Sequential substitutions in a 94-residue minibinder against a META domain-containing protein

The target was a META domain-containing protein from Rhodospirillales, possibly a single domain of the full protein.

Target sequence: MSKLFSLILGTLLFAACTAETPDSFVGKEYKLQNAPANAEITLGFDGKENRFFGKSAINNYFGSYTLDGDKITFGPAGATMMAGPQELMTAEQEYLQFLPTVKQFKLDGEKLTLSGADGKELVFEETGTVSEN

Starting binder sequence: DNITVREELIKYVDSNGDTYYLDIIDVTDEDTGEITIYFIFAYKAPGSDEFDTQPFKLIVGDEDDLEELLKDLKAYLRDHEGMDPDMIDYFFDR

Co-folded model of the target and the binder:
């Protein structure tokens, strides 16, 4: 008897429905555009437990956030304790003081915009995915 | 002006016999009630004459902030520094 019945199982391969992947910042890293003093300011989002991390010009910083639709609230941040040039220390302080004032975010492709106090906006560009350790 | 300081030093030896330290320094400004907690990890690699240290700073407004910041520090150490979970539990869940 032919092997045709075995081939029927092969022809039942359905196209996997391409699941719509909603735009998300989770698991991605971002770099602040137009940072004061050309500071390296980055913001990454871990894949679970709503955590953030990055470089705030000089130090590494971390914390957790909450989401409600397009509203985001950054919780208090912990940080390393390195010192550096005054311009970078000022940029770091301004960034870390702004972060808890953020109220909402907007994603547009690789662009992440955070909106906070006094209508101030910070614009980040996606730089990659978070590396697991 | 009115500052209270408390300090705790913790030693951990892993399964390879490597020794790590955590120095926890709790600084309270009694005039404002603000608490700053420093976590200073120290490690001496086998064959090295020097300690590697990594200090962290947490500024705490109230008790709920402290618990969240500690969870965040533990997660950061696990996920971004690759710290051994047993060492994290030993230092923080005593």
């Amino acid at each position: 008897m032919s092997k045709l019945f075995s081939l029927i199982l092969g022809t039942l391969l359905f196209a996997a429905c391409t699941a719509e992947t909603p735009d998300s910042f989770v698991g991605k890293e971002y770099k602040l555009q137009n940072a004061p003093a050309n500071a390296e300011i980055t913001l990454g989002f871990d894949g679970k437990e709503n955590r953030f991390f990055g470089k705030s010009a000089i130090n590494n910083y971390f914390g957790s956030y909450t989401l409600d639709g397009d509203k985001i609230t950054f919780g208090p941040a912990g940080a390393t304790m390195m010192a550096g040039p005054q311009e970078l220390m000022t940029a770091e302080q301004e960034y870390l003081q702004f972060l808890p004032t953020v109220k909402q975010f907007k994603l547009d492709g690789e662009k992440l915009t955070l909106s906070g106090a006094d209508g101030k906006e910070l614009v980040f560009e996606e730089t990659g995915t978070v590396s697991e350790n | 002006d009115n500052i209270t300081v408390r300090e705790e030093l913790i030693k951990y030896v892993d399964s390879n016999g490597d020794t790590y330290y955590l120095d926890i320094i709790d600084v309270t400004d009694e005039d404002t009630g603000e608490i700053t907690i420093y976590f200073i990890f120290a490690y001496k690699a086998p064959g090295s004459d020097e300690f590697d240290t990594q200090p962290f700073k947490l500024i705490v407004g109230d008790e709920d902030d402290l618990e969240e910041l500690l969870k965040d520090l533990k997660a950061y150490l696990r996920d971004h520094e690759g710290m051994d979970p047993d060492m994290i539990d030993y230092f923080f869940d005593r």

The structures were computer models, and every statement about binding is a prediction computed from those models, not a laboratory measurement.

1. The first trial made a single substitution in the starting design, F56M, on the binder's strand 4. It came out level with the starting design in the prediction, so the starting design remained the running best. Phe56 had been packed against Phe62 and Thr80 of the target, and Met56 kept both contacts. Nearby, the binder's Leu58 gained a contact with target Phe62, while its Glu68 lost a hydrogen bond to target Ser64. Methionine is also large and nonpolar, which probably explains why it could stand in for the aromatic ring.

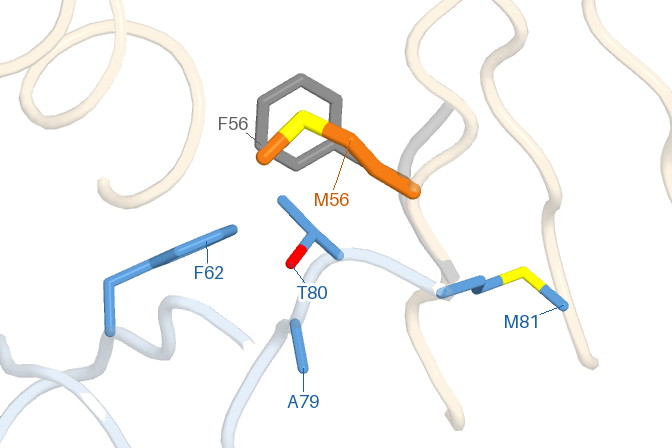
Close-up of F56M with target residues Phe62, Ala79, Thr80 and Met81; the old side chain is gray, the new one orange and the target's residues blue. These views use one predicted model apiece and draw its polar contacts as dashes; the text goes by what most predictions agree on, which may be fewer bonds.

2. Trial 2 introduced Y76L on helix 1 of the binder. This variant came out far behind the running best in the prediction and was not carried forward. Tyr76 had lain against Phe62 of the target. With Leu76, the modelling no longer placed the binder on the target with any confidence, so there were no reliable new contacts to compare. Leucine is nonpolar but lacks an aromatic ring, and the loss of that ring beside Phe62 may have been what the interface could not absorb.

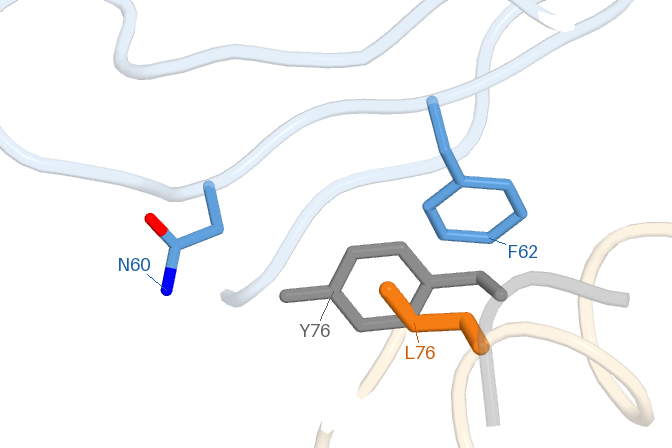
Close-up of Y76L with target residues Asn60 and Phe62.

3. The third trial returned to strand 4 with F56L. Again the prediction showed no real difference, and the starting design stayed in place. Leu56 touched the same two target residues as Phe56, Phe62 and Thr80, and the binder's Leu58 once more gained a contact with Phe62. Together with the methionine variant, this suggests that position 56 called for a sizeable nonpolar side chain but not specifically an aromatic one.

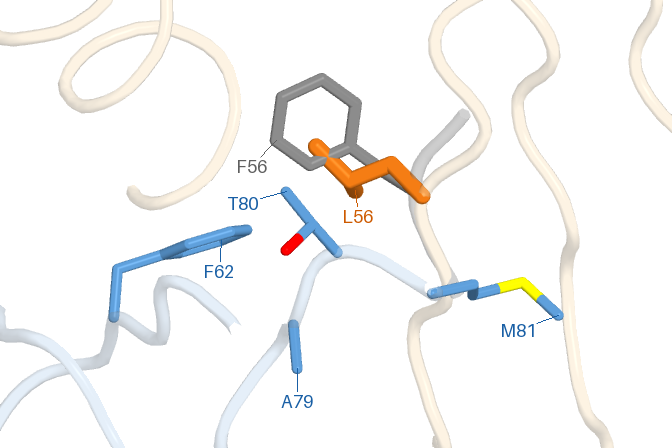
Close-up of F56L with target residues Phe62, Ala79, Thr80 and Met81.

4. In trial 4 the substitution was A75V, on helix 1. It drew level with the running best in the prediction, and the starting design was retained. Ala75 had sat against Arg51 of the target, and Val75 did the same, although the binder as a whole settled into a somewhat shifted pose. Valine is only modestly larger than alanine and equally nonpolar, so the added bulk was apparently tolerated without bringing a benefit.

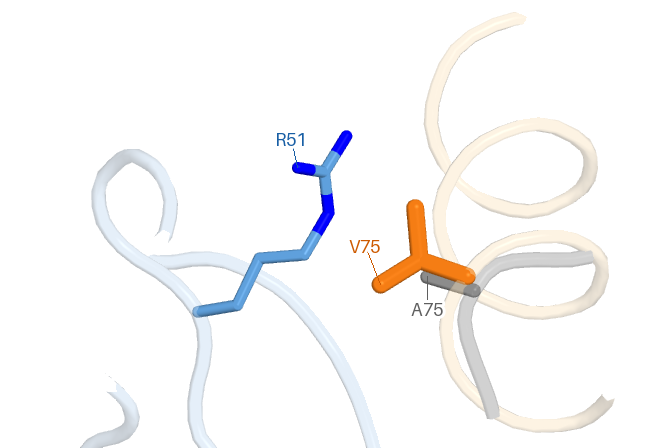
Close-up of A75V beside target residue Arg51, with the old binder laid onto the new pose.

5. Trial 5 reversed a charge on strand 4 through K57E. The prediction put it on a par with the running best, which did not change. Residue 57 paired with Ala79 of the target through a hydrogen bond between the two backbones, and its side chain rested against Met81. Both features survived the substitution. Since Met81 is uncharged, the sign of the charge next to it may have mattered little.

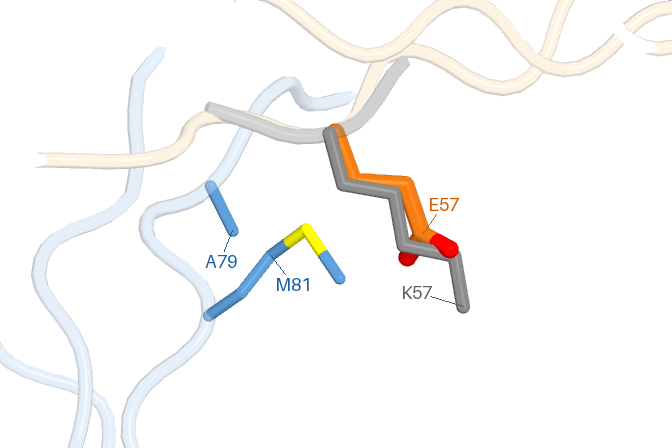
Close-up of K57E with target residues Ala79 and Met81.

6. The sixth trial tested E68F on helix 1. It neither gained nor lost noticeably in the prediction, and the starting design was kept. Glu68 had formed a hydrogen bond to Ser64 of the target, whereas Phe68 made no lasting contact with the target at all. The binder's Lys71 also came near target Arg51, placing two positive charges close together. That these changes cost so little suggests the hydrogen bond from Glu68 had contributed little to the predicted binding.

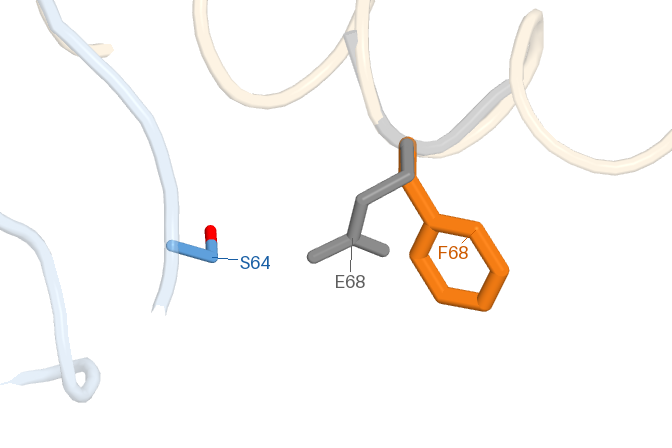
Close-up of E68F with target residue Ser64.

7. Trial 7 removed a hydroxyl group from strand 3 with Y38F. No meaningful change appeared in the prediction, and the running best was still the starting design. Tyr38 had packed against Met81 of the target, and Phe38 preserved that contact. The two side chains share the same aromatic ring, so the ring was probably the part that counted here, with the hydroxyl dispensable.

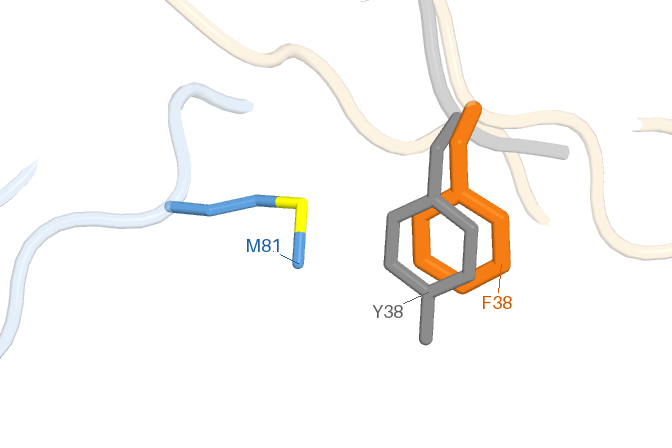
Close-up of Y38F with target residue Met81.

8. The substitution in trial 8 was H80R, at the binder's helix 1. It came out ahead in the prediction and became the running best. His80 had been in contact with Phe53 of the target, and Arg80 held the same contact, so the contacts alone do not account for the gain. One possible reason is charge: the neighboring Asp79 of the binder lay near Asp46 of the target, and a positively charged arginine may have suited these acidic surroundings better than histidine.

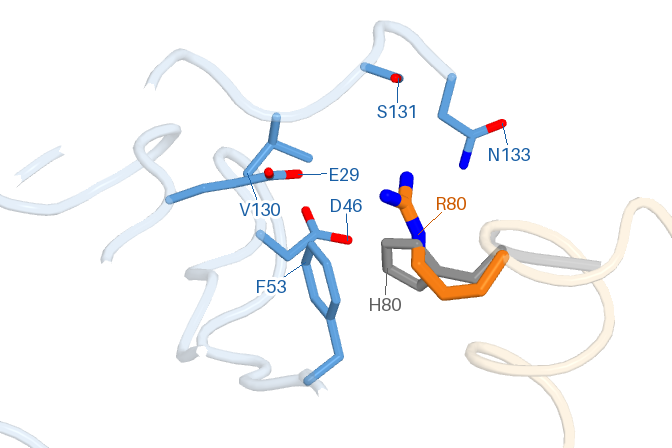
Close-up of H80R with target residues Glu29, Asp46, Phe53, Val130, Ser131 and Asn133.

9. Trial 9 combined two helix 1 substitutions, K71L and Y76F, in the design carrying Arg80. The pair finished about even with the running best in the prediction and was not adopted. Residue 71 made only glancing contact with target Arg51, as lysine and as leucine alike. In the running best, Tyr76 was hydrogen-bonded to Asn60 of the target and lay against Asn60 and Phe62. Phe76 gave up the hydrogen bond but kept both packing contacts and added one with Phe53. The binder's Glu68 also gained a contact with target Ser64. The extra aromatic contact may have offset the lost hydrogen bond, but with two substitutions made together their separate effects cannot be told apart.

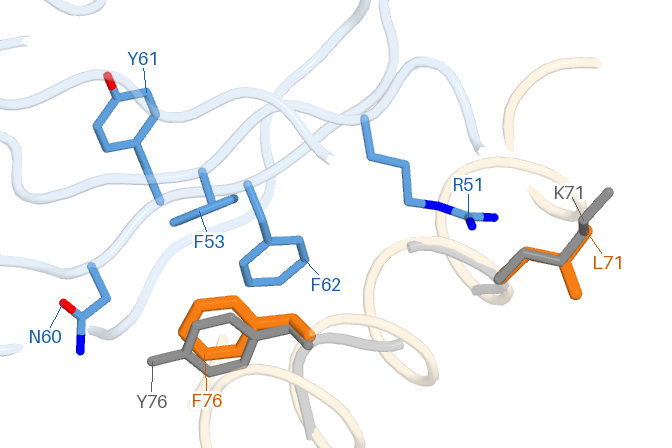
Close-up of K71L and Y76F with target residues Arg51, Phe53, Asn60, Tyr61 and Phe62, with the old binder laid onto the new pose.

10. In trial 10, K57R on strand 4 was paired with D72I on helix 1. The double variant came out behind in the prediction, leaving the Arg80 design as the running best. Arg57 retained the backbone pairing with target Ala79 and the contact with Met81. At position 72 much more changed. Asp72 had formed a salt bridge with Arg51 of the target and hydrogen bonds to Ser64, including one to its backbone; Ile72 had only packing contacts, with Phe62, Gly63 and Ser64. Tyr76 also lost its contacts with target Asn60, while Leu69 gained one with Ala77. An uncharged isoleucine cannot replace a salt bridge, which is a likely reason for the setback, although this pairing did not isolate it.

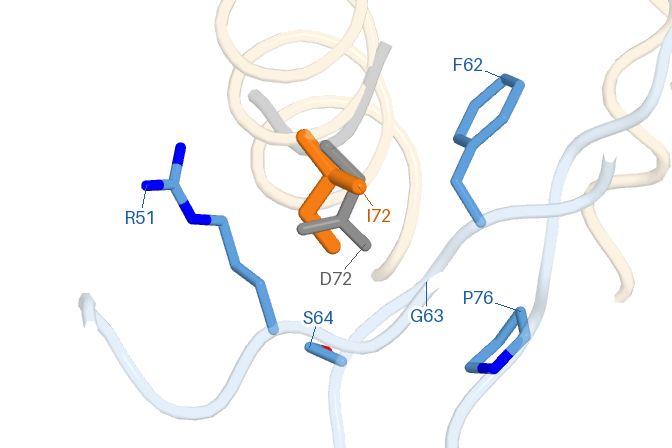
Close-up of D72I with target residues Arg51, Phe62, Gly63, Ser64 and Pro76.

11. Trial 11 made the conservative substitution E68Q on helix 1. It matched the running best in the prediction, and nothing was carried forward. In the Arg80 design, Glu68 only grazed Ser64 of the target, and Gln68 did likewise. Removing the negative charge while keeping a similar size made no visible difference, which fits a position with little influence on this interface.

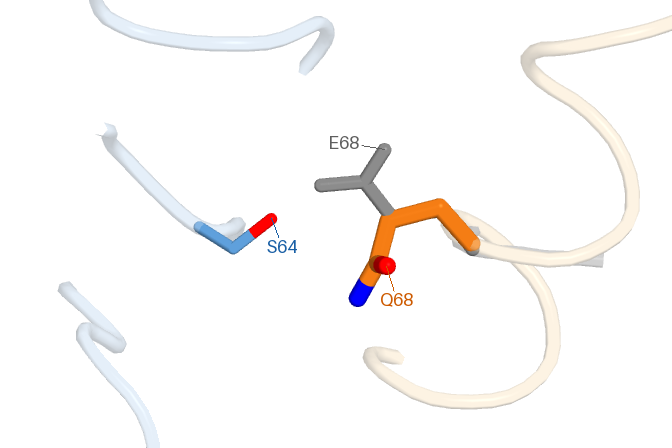
Close-up of E68Q with target residue Ser64.

12. Trial 12 examined position 72 by itself, with D72Q. This variant fell behind the running best in the prediction and was set aside. Asp72's salt bridge with target Arg51 and its hydrogen bonds to Ser64 gave way to simple packing against Arg51, Gly63 and Ser64. The binder's Asp79 formed a salt bridge with Arg51 instead, yet the variant still lost ground. Glutamine is polar but uncharged, so the missing negative charge at position 72 was probably costly. Because this substitution was made alone, it is firmer evidence for Asp72 than the earlier double variant.

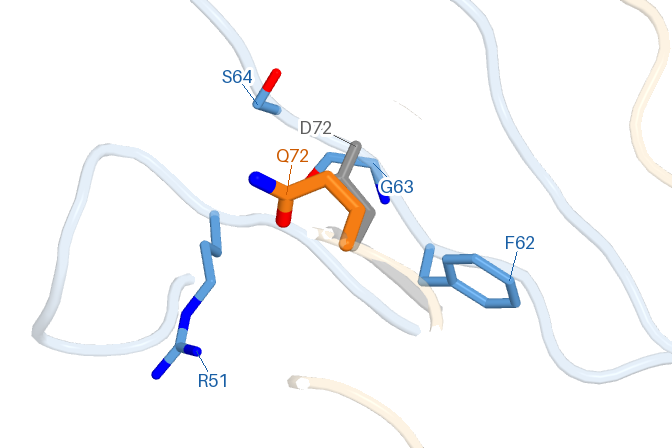
Close-up of D72Q with target residues Arg51, Phe62, Gly63 and Ser64, with the old binder laid onto the new pose.

13. The next substitution, in trial 13, was P55R on strand 4. It came out ahead in the prediction, and the design with Arg55 and Arg80 became the running best. Residue 55 kept its backbone-to-backbone hydrogen bond with Met81 of the target and its packing against the same residue. Elsewhere, Asp72 lost a contact with target Phe62, and Tyr76 lost one with Asn60. The listed contacts therefore do not explain the improvement; the longer arginine side chain may simply have covered Met81 better than the compact proline.

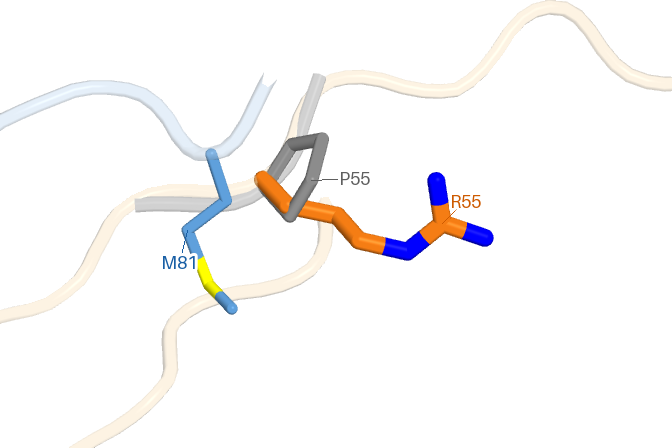
Close-up of P55R with target residue Met81.

14. Trial 14 changed the new arginine to aspartate, R55D. The result came out behind the running best in the prediction, and Arg55 was kept. Asp55 still paired with target Met81 through the backbone and still touched it, and the binder's Asp72 regained its contact with Phe62. The contacts again give no clear cause. Aspartate is shorter than arginine and oppositely charged, and either difference could have made it a poorer neighbor for this part of the target.

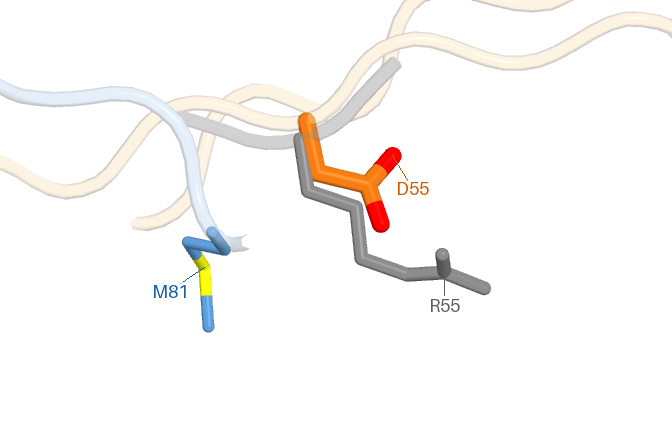
Close-up of R55D with target residue Met81.

15. In trial 15, L58F enlarged a nonpolar side chain on strand 4. The variant came out far behind in the prediction and was rejected. Leu58 had lain against Phe62 of the target; Phe58 kept that contact and added one with Gly78. The backbone of the binder's Arg78 also gained a hydrogen bond to target Asn133, but Leu69 lost its contact with Pro76. More contacts thus accompanied a much poorer prediction. A likely reading is that the bulkier ring was too large for a space that leucine filled well.

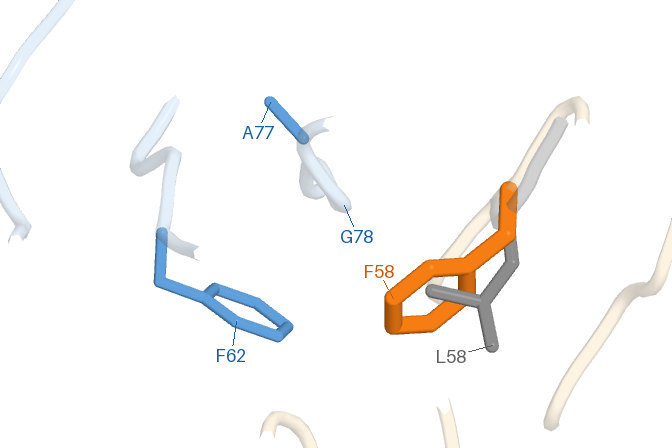
Close-up of L58F with target residues Phe62, Ala77 and Gly78.

16. Trial 16 joined F56L on strand 4 with Y76F on helix 1. Together they came out far behind the running best in the prediction, which stayed unchanged. Leu56 held on to the contacts with target Phe62 and Thr80. Phe76 lost the hydrogen bond that Tyr76 had made to Asn60, though it still packed against Asn60 and Phe62. Asp72 gained a contact with Phe62, and the binder's Arg78 came close to target Arg51, a meeting of like charges. The size of the drop is not explained by these contacts: F56L alone had been neutral in the starting design, and Y76F had been neutral alongside K71L. The blame cannot be assigned to either substitution.

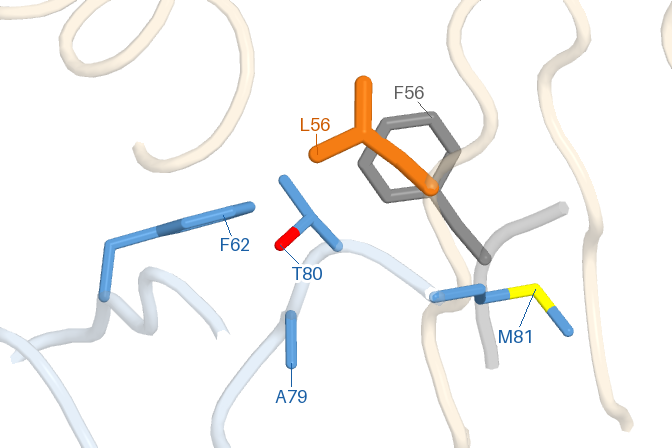
Close-up of F56L with target residues Phe62, Ala79, Thr80 and Met81.

17. Trial 17 brought together K57I on strand 4 and L73F on helix 1. The pair came out ahead in the prediction and was carried forward as the running best. Ile57 preserved the backbone pairing with target Ala79 and the contact with Met81, while Phe73 stayed against Phe62 as Leu73 had. Around them, Leu58 gained a contact with Gly78, and Val60 and Asp65 each gained one with Pro76. Both substitutions placed more nonpolar or aromatic surface beside nonpolar target residues, which may have helped, but their contributions were not separated.

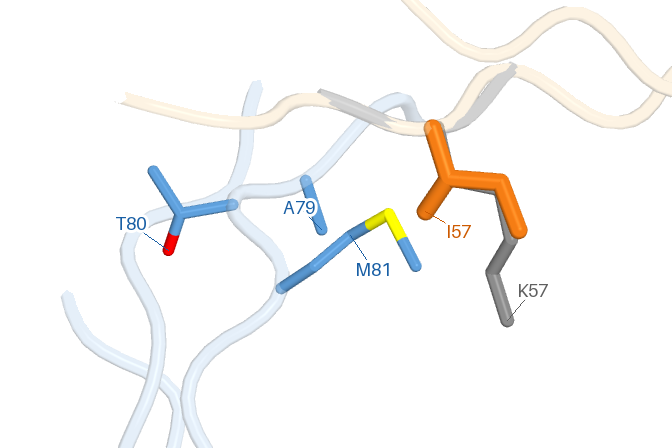
Close-up of K57I with target residues Ala79, Thr80 and Met81.

The overall best was therefore the design from trial 17, which differed from the starting design by P55R, K57I, L73F and H80R. It came out far ahead of the starting design in the prediction, and its modelled interface was a confident one.

Final binder sequence: DNITVREELIKYVDSNGDTYYLDIIDVTDEDTGEITIYFIFAYKAPGSDEFDTQRFILIVGDEDDLEELLKDFKAYLRDREGMDPDMIDYFFDR

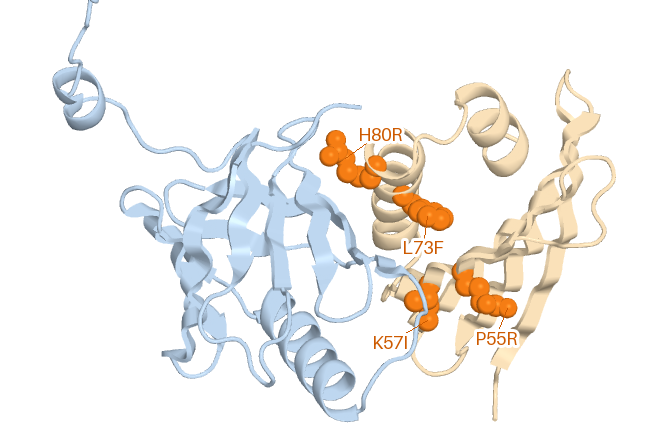
The whole final complex, with the target in pale blue, the binder in pale orange and the side chains that differ from the start as orange spheres.

What this target wants from a binder

The predictions favor a binder that combines a nonpolar strand with a helix carrying one well-placed negative charge. On that helix, Asp72 is the clearest requirement: it answers target Arg51 and Ser64, and its uncharged replacements came with losses, one of them tested alone. Position 76 favors an aromatic side chain against Phe62. Leucine failed badly there, and tyrosine is the safer choice, since phenylalanine gave mixed results in combinations. Arginine is favored over histidine at position 80, near Phe53.

On strand 4, leucine suits position 58, beside Phe62 and Gly78, and the bulkier phenylalanine is best avoided. Position 55, against Met81, favors arginine over both proline and aspartate. Position 56 accepts phenylalanine, methionine or leucine when changed alone, so a large nonpolar side chain seems sufficient. Isoleucine at 57 and phenylalanine at 73 are promising as a pair, with their individual worth unresolved.

Other positions look forgiving: 38 takes tyrosine or phenylalanine, 75 takes alanine or valine, and 68 tolerates glutamate, glutamine or phenylalanine. The broader caution is that counting contacts is not enough, because substitutions that kept or even added them sometimes still fell behind in the prediction.